Mutations in a minibinder against a bacterial pyrophosphokinase

The target is 2-amino-4-hydroxy-6-hydroxymethyldihydropteridine pyrophosphokinase from Bacteroidota, an enzyme of folate biosynthesis.

Target sequence: MVKLSHTSGTMHALLLLGSNQGDAYALLQSAISSLSAEMALIEQGSVYQTAAWGFEGPPFLNQVIEVRFKGSAHALLATCLAIEVQHGRVRNPAVEGYESRSMDIDILLIANEVVDSETLKVPHPRMLERRFVMLPLAEKWSSWTHPLKNQHIAALFLACKDEIDVDLWENLNTFKA

The starting design is a helical minibinder of 63 residues.

Starting sequence: MDPYARGLSPRDYRRYQRYRQQGYSPLQALFAQRFEERLRSGRLSERMQRLDRRVFQKILAAQ

This is the structural model for those sequences.
Amino acid sequence: MVKLSHTSGTMHALLLLGSNQGDAYALLQSAISSLSAEMALIEQGSVYQTAAWGFEGPPFLNQVIEVRFKGSAHALLATCLAIEVQHGRVRNPAVEGYESRSMDIDILLIANEVVDSETLKVPHPRMLERRFVMLPLAEKWSSWTHPLKNQHIAALFLACKDEIDVDLWENLNTFKA
Amino acid sequence: MDPYARGLSPRDYRRYQRYRQQGYSPLQALFAQRFEERLRSGRLSERMQRLDRRVFQKILAAQ
């Protein structure tokens, strides 16, 4: 029997959420709540901790989620950017005593779509070389196919050479899990 | 031909076949062979290897 999980006129996307300032976990939850008001939340990955890229800042918390949305890839991007802006007040350095910071929402994959425009590249051009992306993807989306490589995420994770330290996170509020 | 077996060295193909004989699907066998090689590479710390093993079990369960 053919599985009929897809809703007509919609597509599935994998989004990477990241925050490294203030209560980063609370920011991830807030962004997911905002996305859920705009589109269907299909699946949430585990939260992972990685060292901050570059030069300063605390470690990142990252989480991959799967959403089902209507409209174009650029409409999805616009929604993601609006939600990042909504969390910009939380990143405002003028808010003393509040440790909130940037919220990043990256589009990793949109079904089997390839997008190559001035403002959006899908699949994300650097996803395959980043352990903090590929490890969470392999946890729950290993059977997805990267449309430019024509390979399963599982295979691409196993080929990933990145050695950055990535840890499972989620032990601060065990009673809320 | 199974596209996931294409290009394997003779040793890697023998490992793939051994997993197939144990009942692994073609994709599971390819992933198991690649994961074995990944662990043997020595590039990951013990802690990172434990997390990779946890994720690999989920990869197998998804197949």

The site lies mostly toward the target's C terminus. Its helices present a nonpolar surface, including L135, A138, A154, F157 and L158, with R131 and E139 alongside. The loop that follows carries K161 and the acidic D162, E163, D165 and D167. The starting binder meets this site mainly through its second and third helices. All structures and binding effects described here, however plausible, are computed predictions and have not been measured.

1. The mutation G7S lies in the binder's N-terminal loop, where the glycine makes no lasting contact with the target. In this mutant, the predicted interaction is strengthened. The serine has no steady partner either, so contacts do not explain the gain, although replacing glycine may make the loop less flexible. G7S is carried forward.

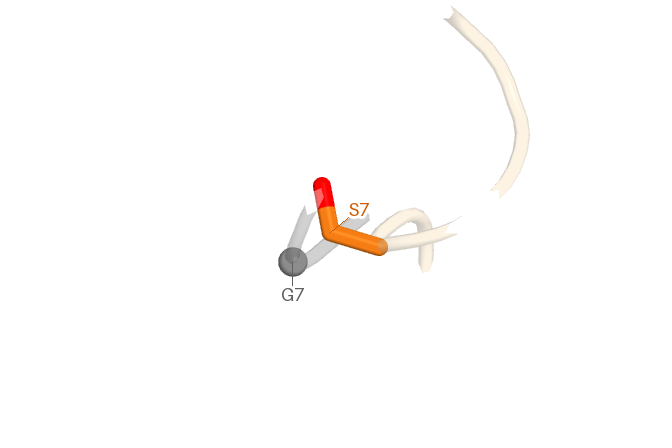
Close-up of G7S, with no target residue near enough to draw; throughout the close-ups, old side chains are gray, new ones orange and target residues blue. These views use one predicted model apiece and draw its polar contacts as dashes; a bond that most other predictions lack is treated as absent in the text.

2. S9D/F31K changes a loop serine with no steady partner and a helix 2 phenylalanine that rests against the target's A154, A155 and L158. Relative to the best design so far, predicted binding deteriorates sharply, and the binder cannot be placed with confidence. A charged lysine seems ill suited to that nonpolar patch, but this mutant cannot separate the two mutations. The pair is discarded.

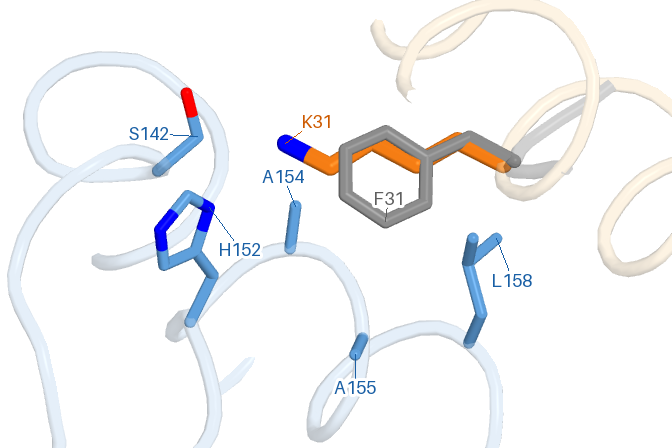
F31K, overlaid on the earlier pose, with target residues including A154, A155 and L158.

3. K58N/I59Q alters the end of binder helix 3, where K58 lies against the target's E139 and I59 against A138, A154 and F157. Predicted binding goes down steeply, and no reliable complex emerges. Glutamine would bring a polar amide to a hydrophobic surface, while asparagine removes a positive charge beside a glutamate. Either could be responsible, and neither is kept.

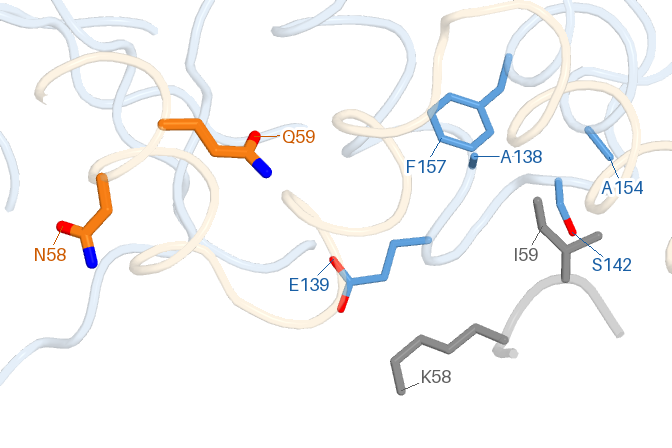
K58N/I59Q, overlaid on the earlier pose, with the target's A138, E139, A154 and F157.

4. F31V/K58D replaces the binder's ring on target residues A154, A155 and L158, along with its lysine beside E139. Binding is expected to fall far below that of the best design so far. The binder's position becomes uncertain. Valine is nonpolar but may be too short to cover the patch, and aspartate could repel E139. Both are dropped, with their separate costs unknown.

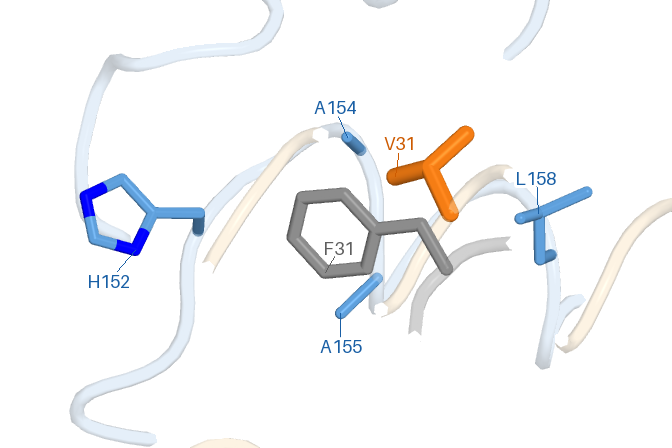
F31V with the target's H152, A154, A155 and L158.

5. R47V/M48F falls in binder helix 3. R47 forms salt bridges with the target's D165 and D167, and M48 leans on R131 and E163. Edited in this way, the binder is predicted to bind much less strongly, with no dependable pose. Valine cannot pair with the aspartates, and a rigid ring may not fit where a flexible methionine does. The design retains G7S alone.

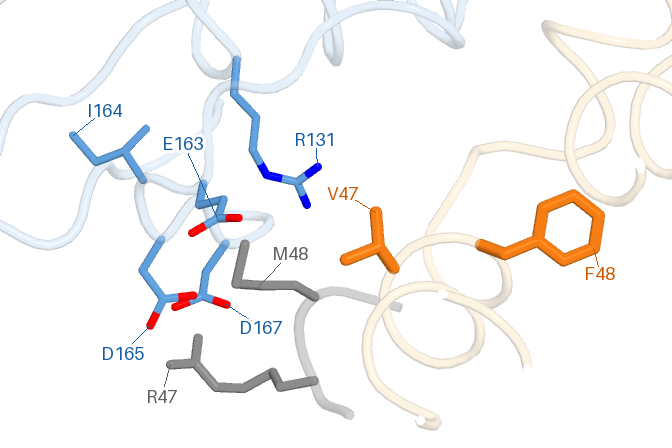
R47V/M48F, overlaid on the earlier pose, with the target's R131, E163, D165 and D167.

6. I59G removes the binder side chain that sits against the target's A138, A154 and F157. The modelled interaction is greatly weakened, and no convincing placement remains. This single mutation shows that the design depends on I59. Glycine probably leaves the hydrophobic surface uncovered and may also loosen the helix. A need for nonpolar bulk here would also fit the result with glutamine in mutant 3. The isoleucine stays.

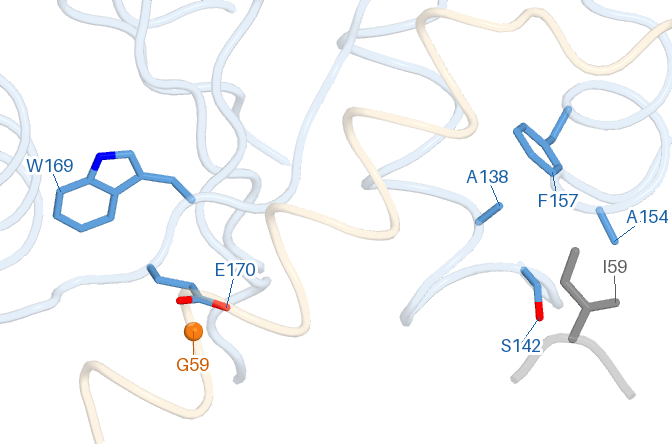
I59G, overlaid on the earlier pose, with target residues including A138, A154 and F157.

7. F35I/L44F changes a helix 2 phenylalanine that touches the target's L158 and a leucine, in the following binder loop, that has no steady partner. Predicted binding improves over the best design so far. I35 makes no lasting contact, but F44 settles against the target's R131 and E163, where a flat ring can cover the long side chains. The binder's N-terminal loop also engages: the P3 backbone hydrogen-bonds to target Q151, and R6 lies against Q151 and bonds to the N150 backbone. Meanwhile binder F31 loses A154 and A155, and R38 loses its bond to the L158 backbone. The gain may come from either mutation or from this wider adjustment. Both join G7S.

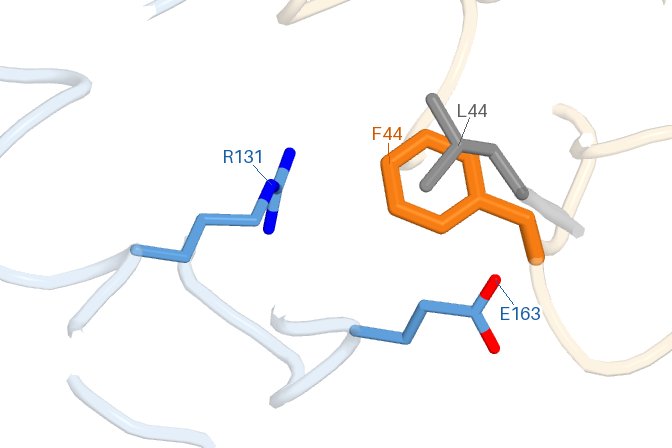
L44F with the target's R131 and E163.

8. F31K now appears alone, at a binder position whose ring contacts only the target's L158. Predicted binding drops severely, and the complex is no longer well defined. Lysine is therefore damaging by itself, probably because it replaces a broad hydrophobic face with a charge beside a leucine. With the valine of mutant 4, this suggests that both size and nonpolar character matter. F31 is retained.

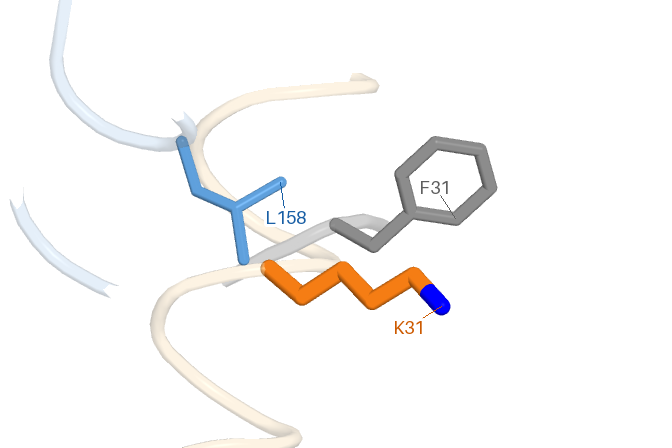
F31K, overlaid on the earlier pose, with the target's L158.

9. S9D/R34Q changes the binder's unpartnered loop serine and an arginine in helix 2. R34 hydrogen-bonds to the target backbone at F157, L158 and C160 and rests on F157 and L158, but it lies near the like-charged R131. Binding is expected to increase relative to the best design so far. Q34 keeps those backbone bonds and the L158 contact without the positive charge. D9 forms a salt bridge with target K161, while binder E37 loses its own bridge to that lysine. Reduced repulsion and the new pairing may both help, and the result points further to F31K as the problem in mutant 2. Both mutations are carried forward.

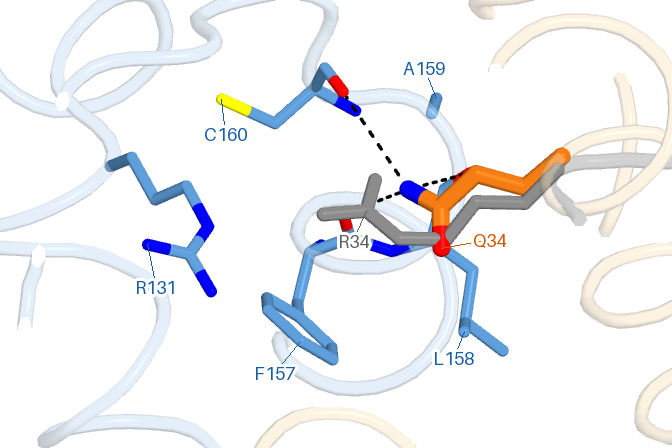
R34Q with the target's R131, F157, L158 and C160.

10. L8Y/R47M replaces a binder loop leucine that touches the target's A159 and the arginine that bridges D165 and D167. With these mutations, the binder is predicted to bind far more weakly, and its placement is unreliable. Methionine offers much of arginine's length without its charge, so the lost salt bridges are a likely cause, though the larger tyrosine could also interfere. Neither is adopted.

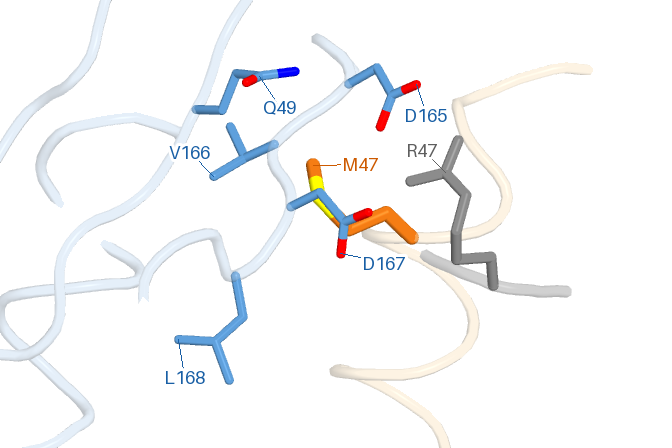
R47M, overlaid on the earlier pose, with target residues including D165 and D167.

11. R47S changes only the binder arginine paired with the target's D165 and D167. In this mutant, the computed interaction is much weaker, with no trustworthy pose. Serine is polar, but short and neutral. Valine, methionine and serine all accompany large losses here, and serine does so alone, which suggests that the two aspartates need a long, positive partner. R47 remains.

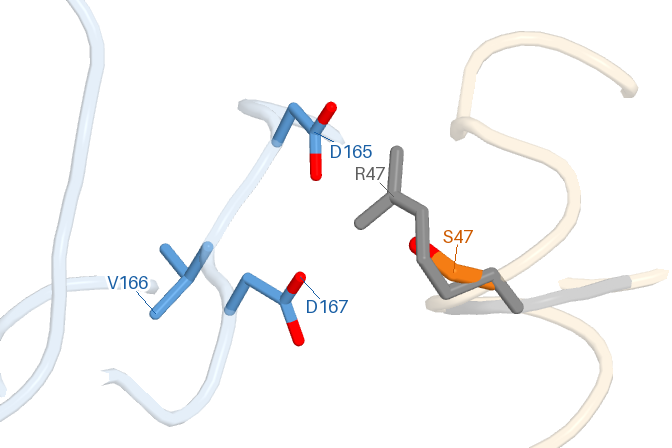
R47S, overlaid on the earlier pose, with the target's D165, V166 and D167.

12. D9W/R38D replaces the binder aspartate paired with target K161 and an arginine in helix 2. R38, though close to the target's R131, forms a salt bridge with E163 and hydrogen-bonds to the backbone of C160, K161 and D162. Against the best design so far, modelled binding deteriorates greatly, and the pose is uncertain. Tryptophan cannot form the bridge to K161, and aspartate at 38 would face an acidic loop with no hydrogen bonds to donate. The pair is set aside.

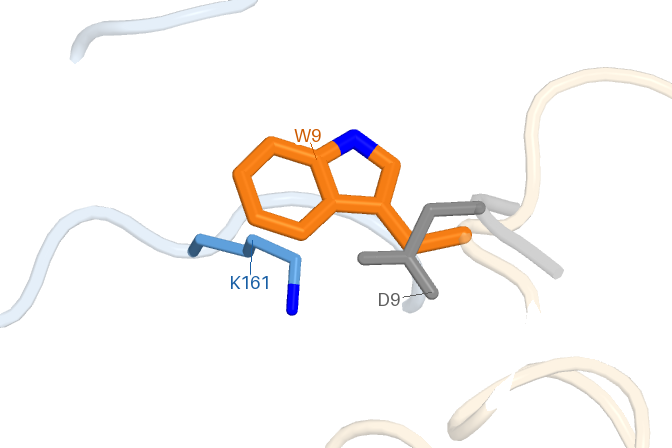
D9W, overlaid on the earlier pose, with the target's K161.

13. D12N, in binder helix 1, changes another aspartate that forms a salt bridge with the target's K161. Predicted binding goes down markedly, leaving no well-supported complex. Asparagine is almost the same size as aspartate, so the lost charge is the likeliest explanation. The nearby D9 apparently cannot compensate, and D12 is kept.

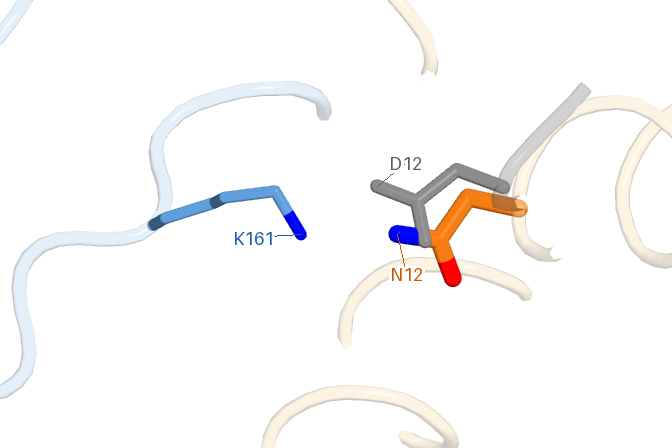
D12N, overlaid on the earlier pose, with the target's K161.

14. Q34V/D52L replaces the binder glutamine bonded to the target backbone at F157, L158 and C160, and the helix 3 aspartate paired with R131. Binding is expected to decrease substantially from the best design so far. No clear binding arrangement is found. Neither new side chain can hydrogen-bond, so the target's backbone groups and arginine would probably be left without these partners. The costs cannot be separated, and both mutations are dropped.

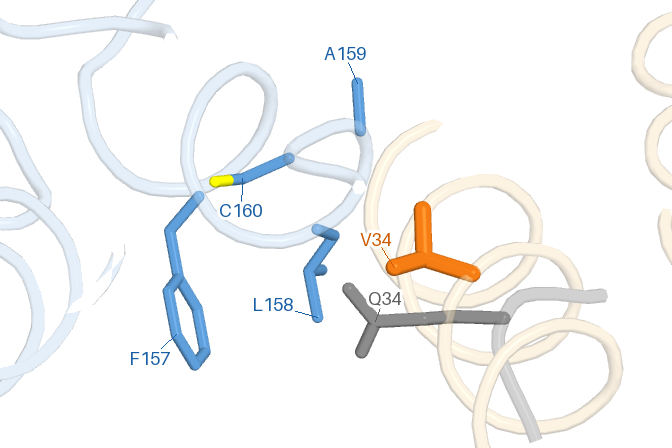
Q34V, overlaid on the earlier pose, with the target's F157, L158, A159 and C160.

15. D9W/R38Q again changes the binder's bridge to target K161 and its arginine bonded to the loop from C160 to E163. So edited, the binder is predicted to bind much less strongly, without a reliable pose. Glutamine can donate hydrogen bonds, but it is shorter than arginine and has no charge to offer E163. Since D9W is shared with mutant 12, it could also account for both losses. The design is unchanged.

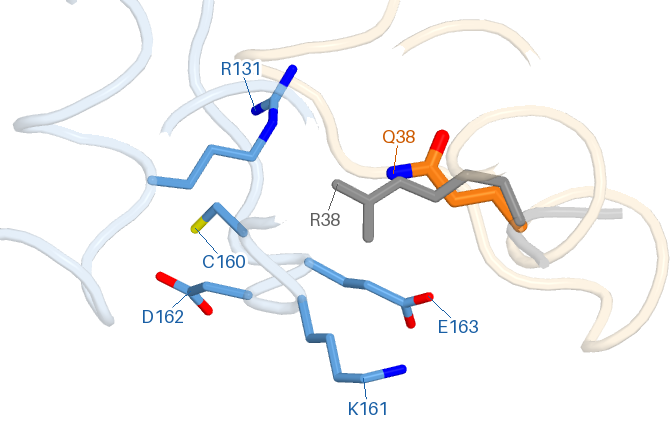
R38Q, overlaid on the earlier pose, with the target's R131 and C160 to E163.

16. R38Y/S41N changes the same arginine and a serine, further along binder helix 2, that hydrogen-bonds to the target's E163. The predicted interaction is severely weakened, and the binder has no settled position. Tyrosine is unlikely to reproduce arginine's spread of hydrogen bonds, and asparagine may fit poorly beside E163. Every mutant lacking R38 fares badly, which implicates the arginine, although each carries a second mutation. This pair is also discarded.

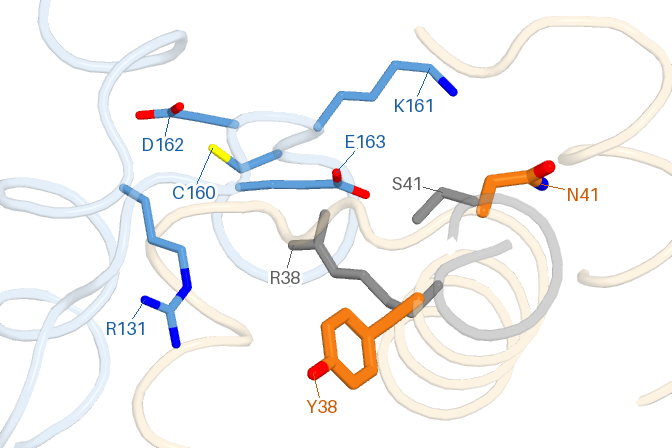
R38Y/S41N, overlaid on the earlier pose, with the target's R131 and C160 to E163.

17. R6E/E37D changes a binder loop arginine that bonds to the target backbone at K149 and N150 and lies against Q151, plus a helix 2 glutamate now without a steady partner. Predicted binding remains about level with the best design so far. E6 only grazes the target's K149 and Q151, while D37 gains a salt bridge to K161, and binder R15 comes near that like-charged lysine. Gains and losses may cancel, or these contacts may matter little. The mutations are not carried forward.

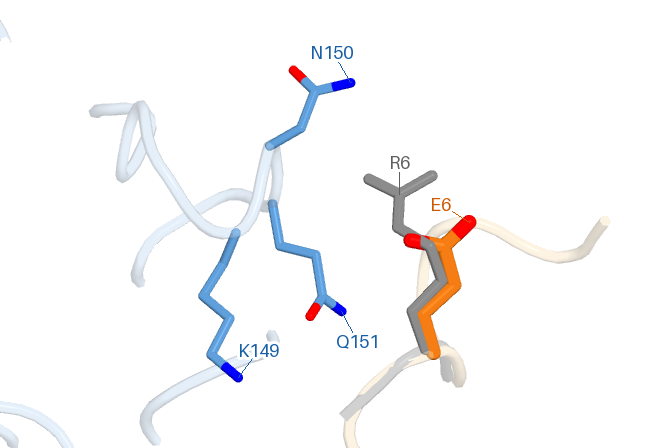
R6E with the target's K149, N150 and Q151.

18. D12Q/F44E replaces the binder's helix 1 aspartate paired with target K161 and the loop ring resting on R131 and E163. Predicted binding goes down sharply. The binder adopts a different pose, in which neither new residue has a lasting target contact. Losing the charge at 12 fits the result with D12N, and glutamate at 44 may add repulsion from E163 while giving up the ring's packing. Neither is kept.

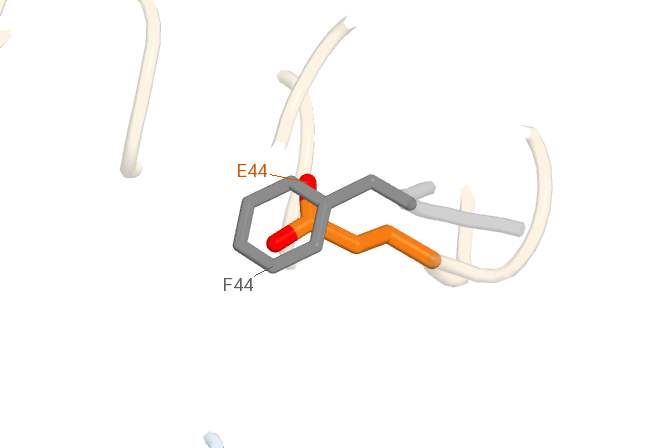
F44E, with the old binder overlaid on the new pose and no target residue near enough to draw.

The best design overall is mutant 9, carrying G7S/S9D/R34Q/F35I/L44F. Its predicted binding is far better than that of the starting design, and its interface is modelled with confidence.

Final sequence: MDPYARSLDPRDYRRYQRYRQQGYSPLQALFAQQIEERLRSGRFSERMQRLDRRVFQKILAAQ

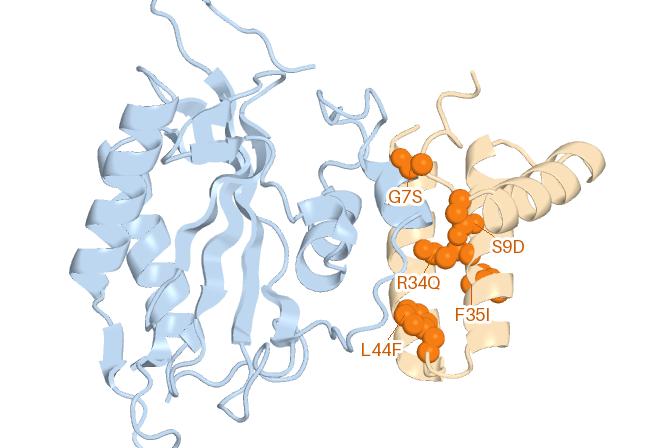
The final complex, with the target in pale blue, the binder in pale orange and side chains that differ from the start as orange spheres.

The predictions favor a binder that covers the target's helices with large nonpolar side chains and matches the charges around them. Single mutations give the firmest evidence, and they support an aromatic ring at binder position 31 against L158, a bulky hydrophobe at 59 against A138, A154 and F157, arginine at 47 for D165 and D167, and an acid at 12 for K161. Binder L51 and V55 extend the nonpolar surface over the target's L135 but are untested.

Paired mutations give weaker support to a neutral hydrogen-bond donor at binder position 34 for the target backbone near R131, arginine at 38 and serine at 41 for the loop around E163, and a ring at 44 over R131 and E163. The same holds for acids at 9 and 52, facing K161 and R131, and lysine at 58 beside E139. Serine at 7 is favored for reasons that remain unclear, and positions 6 and 37 tolerate change together. The predictions disfavor small or polar residues on the hydrophobic patch, acids facing the target's acidic residues, and loss of charge at 12 or 47, even when the replacement is similar in size.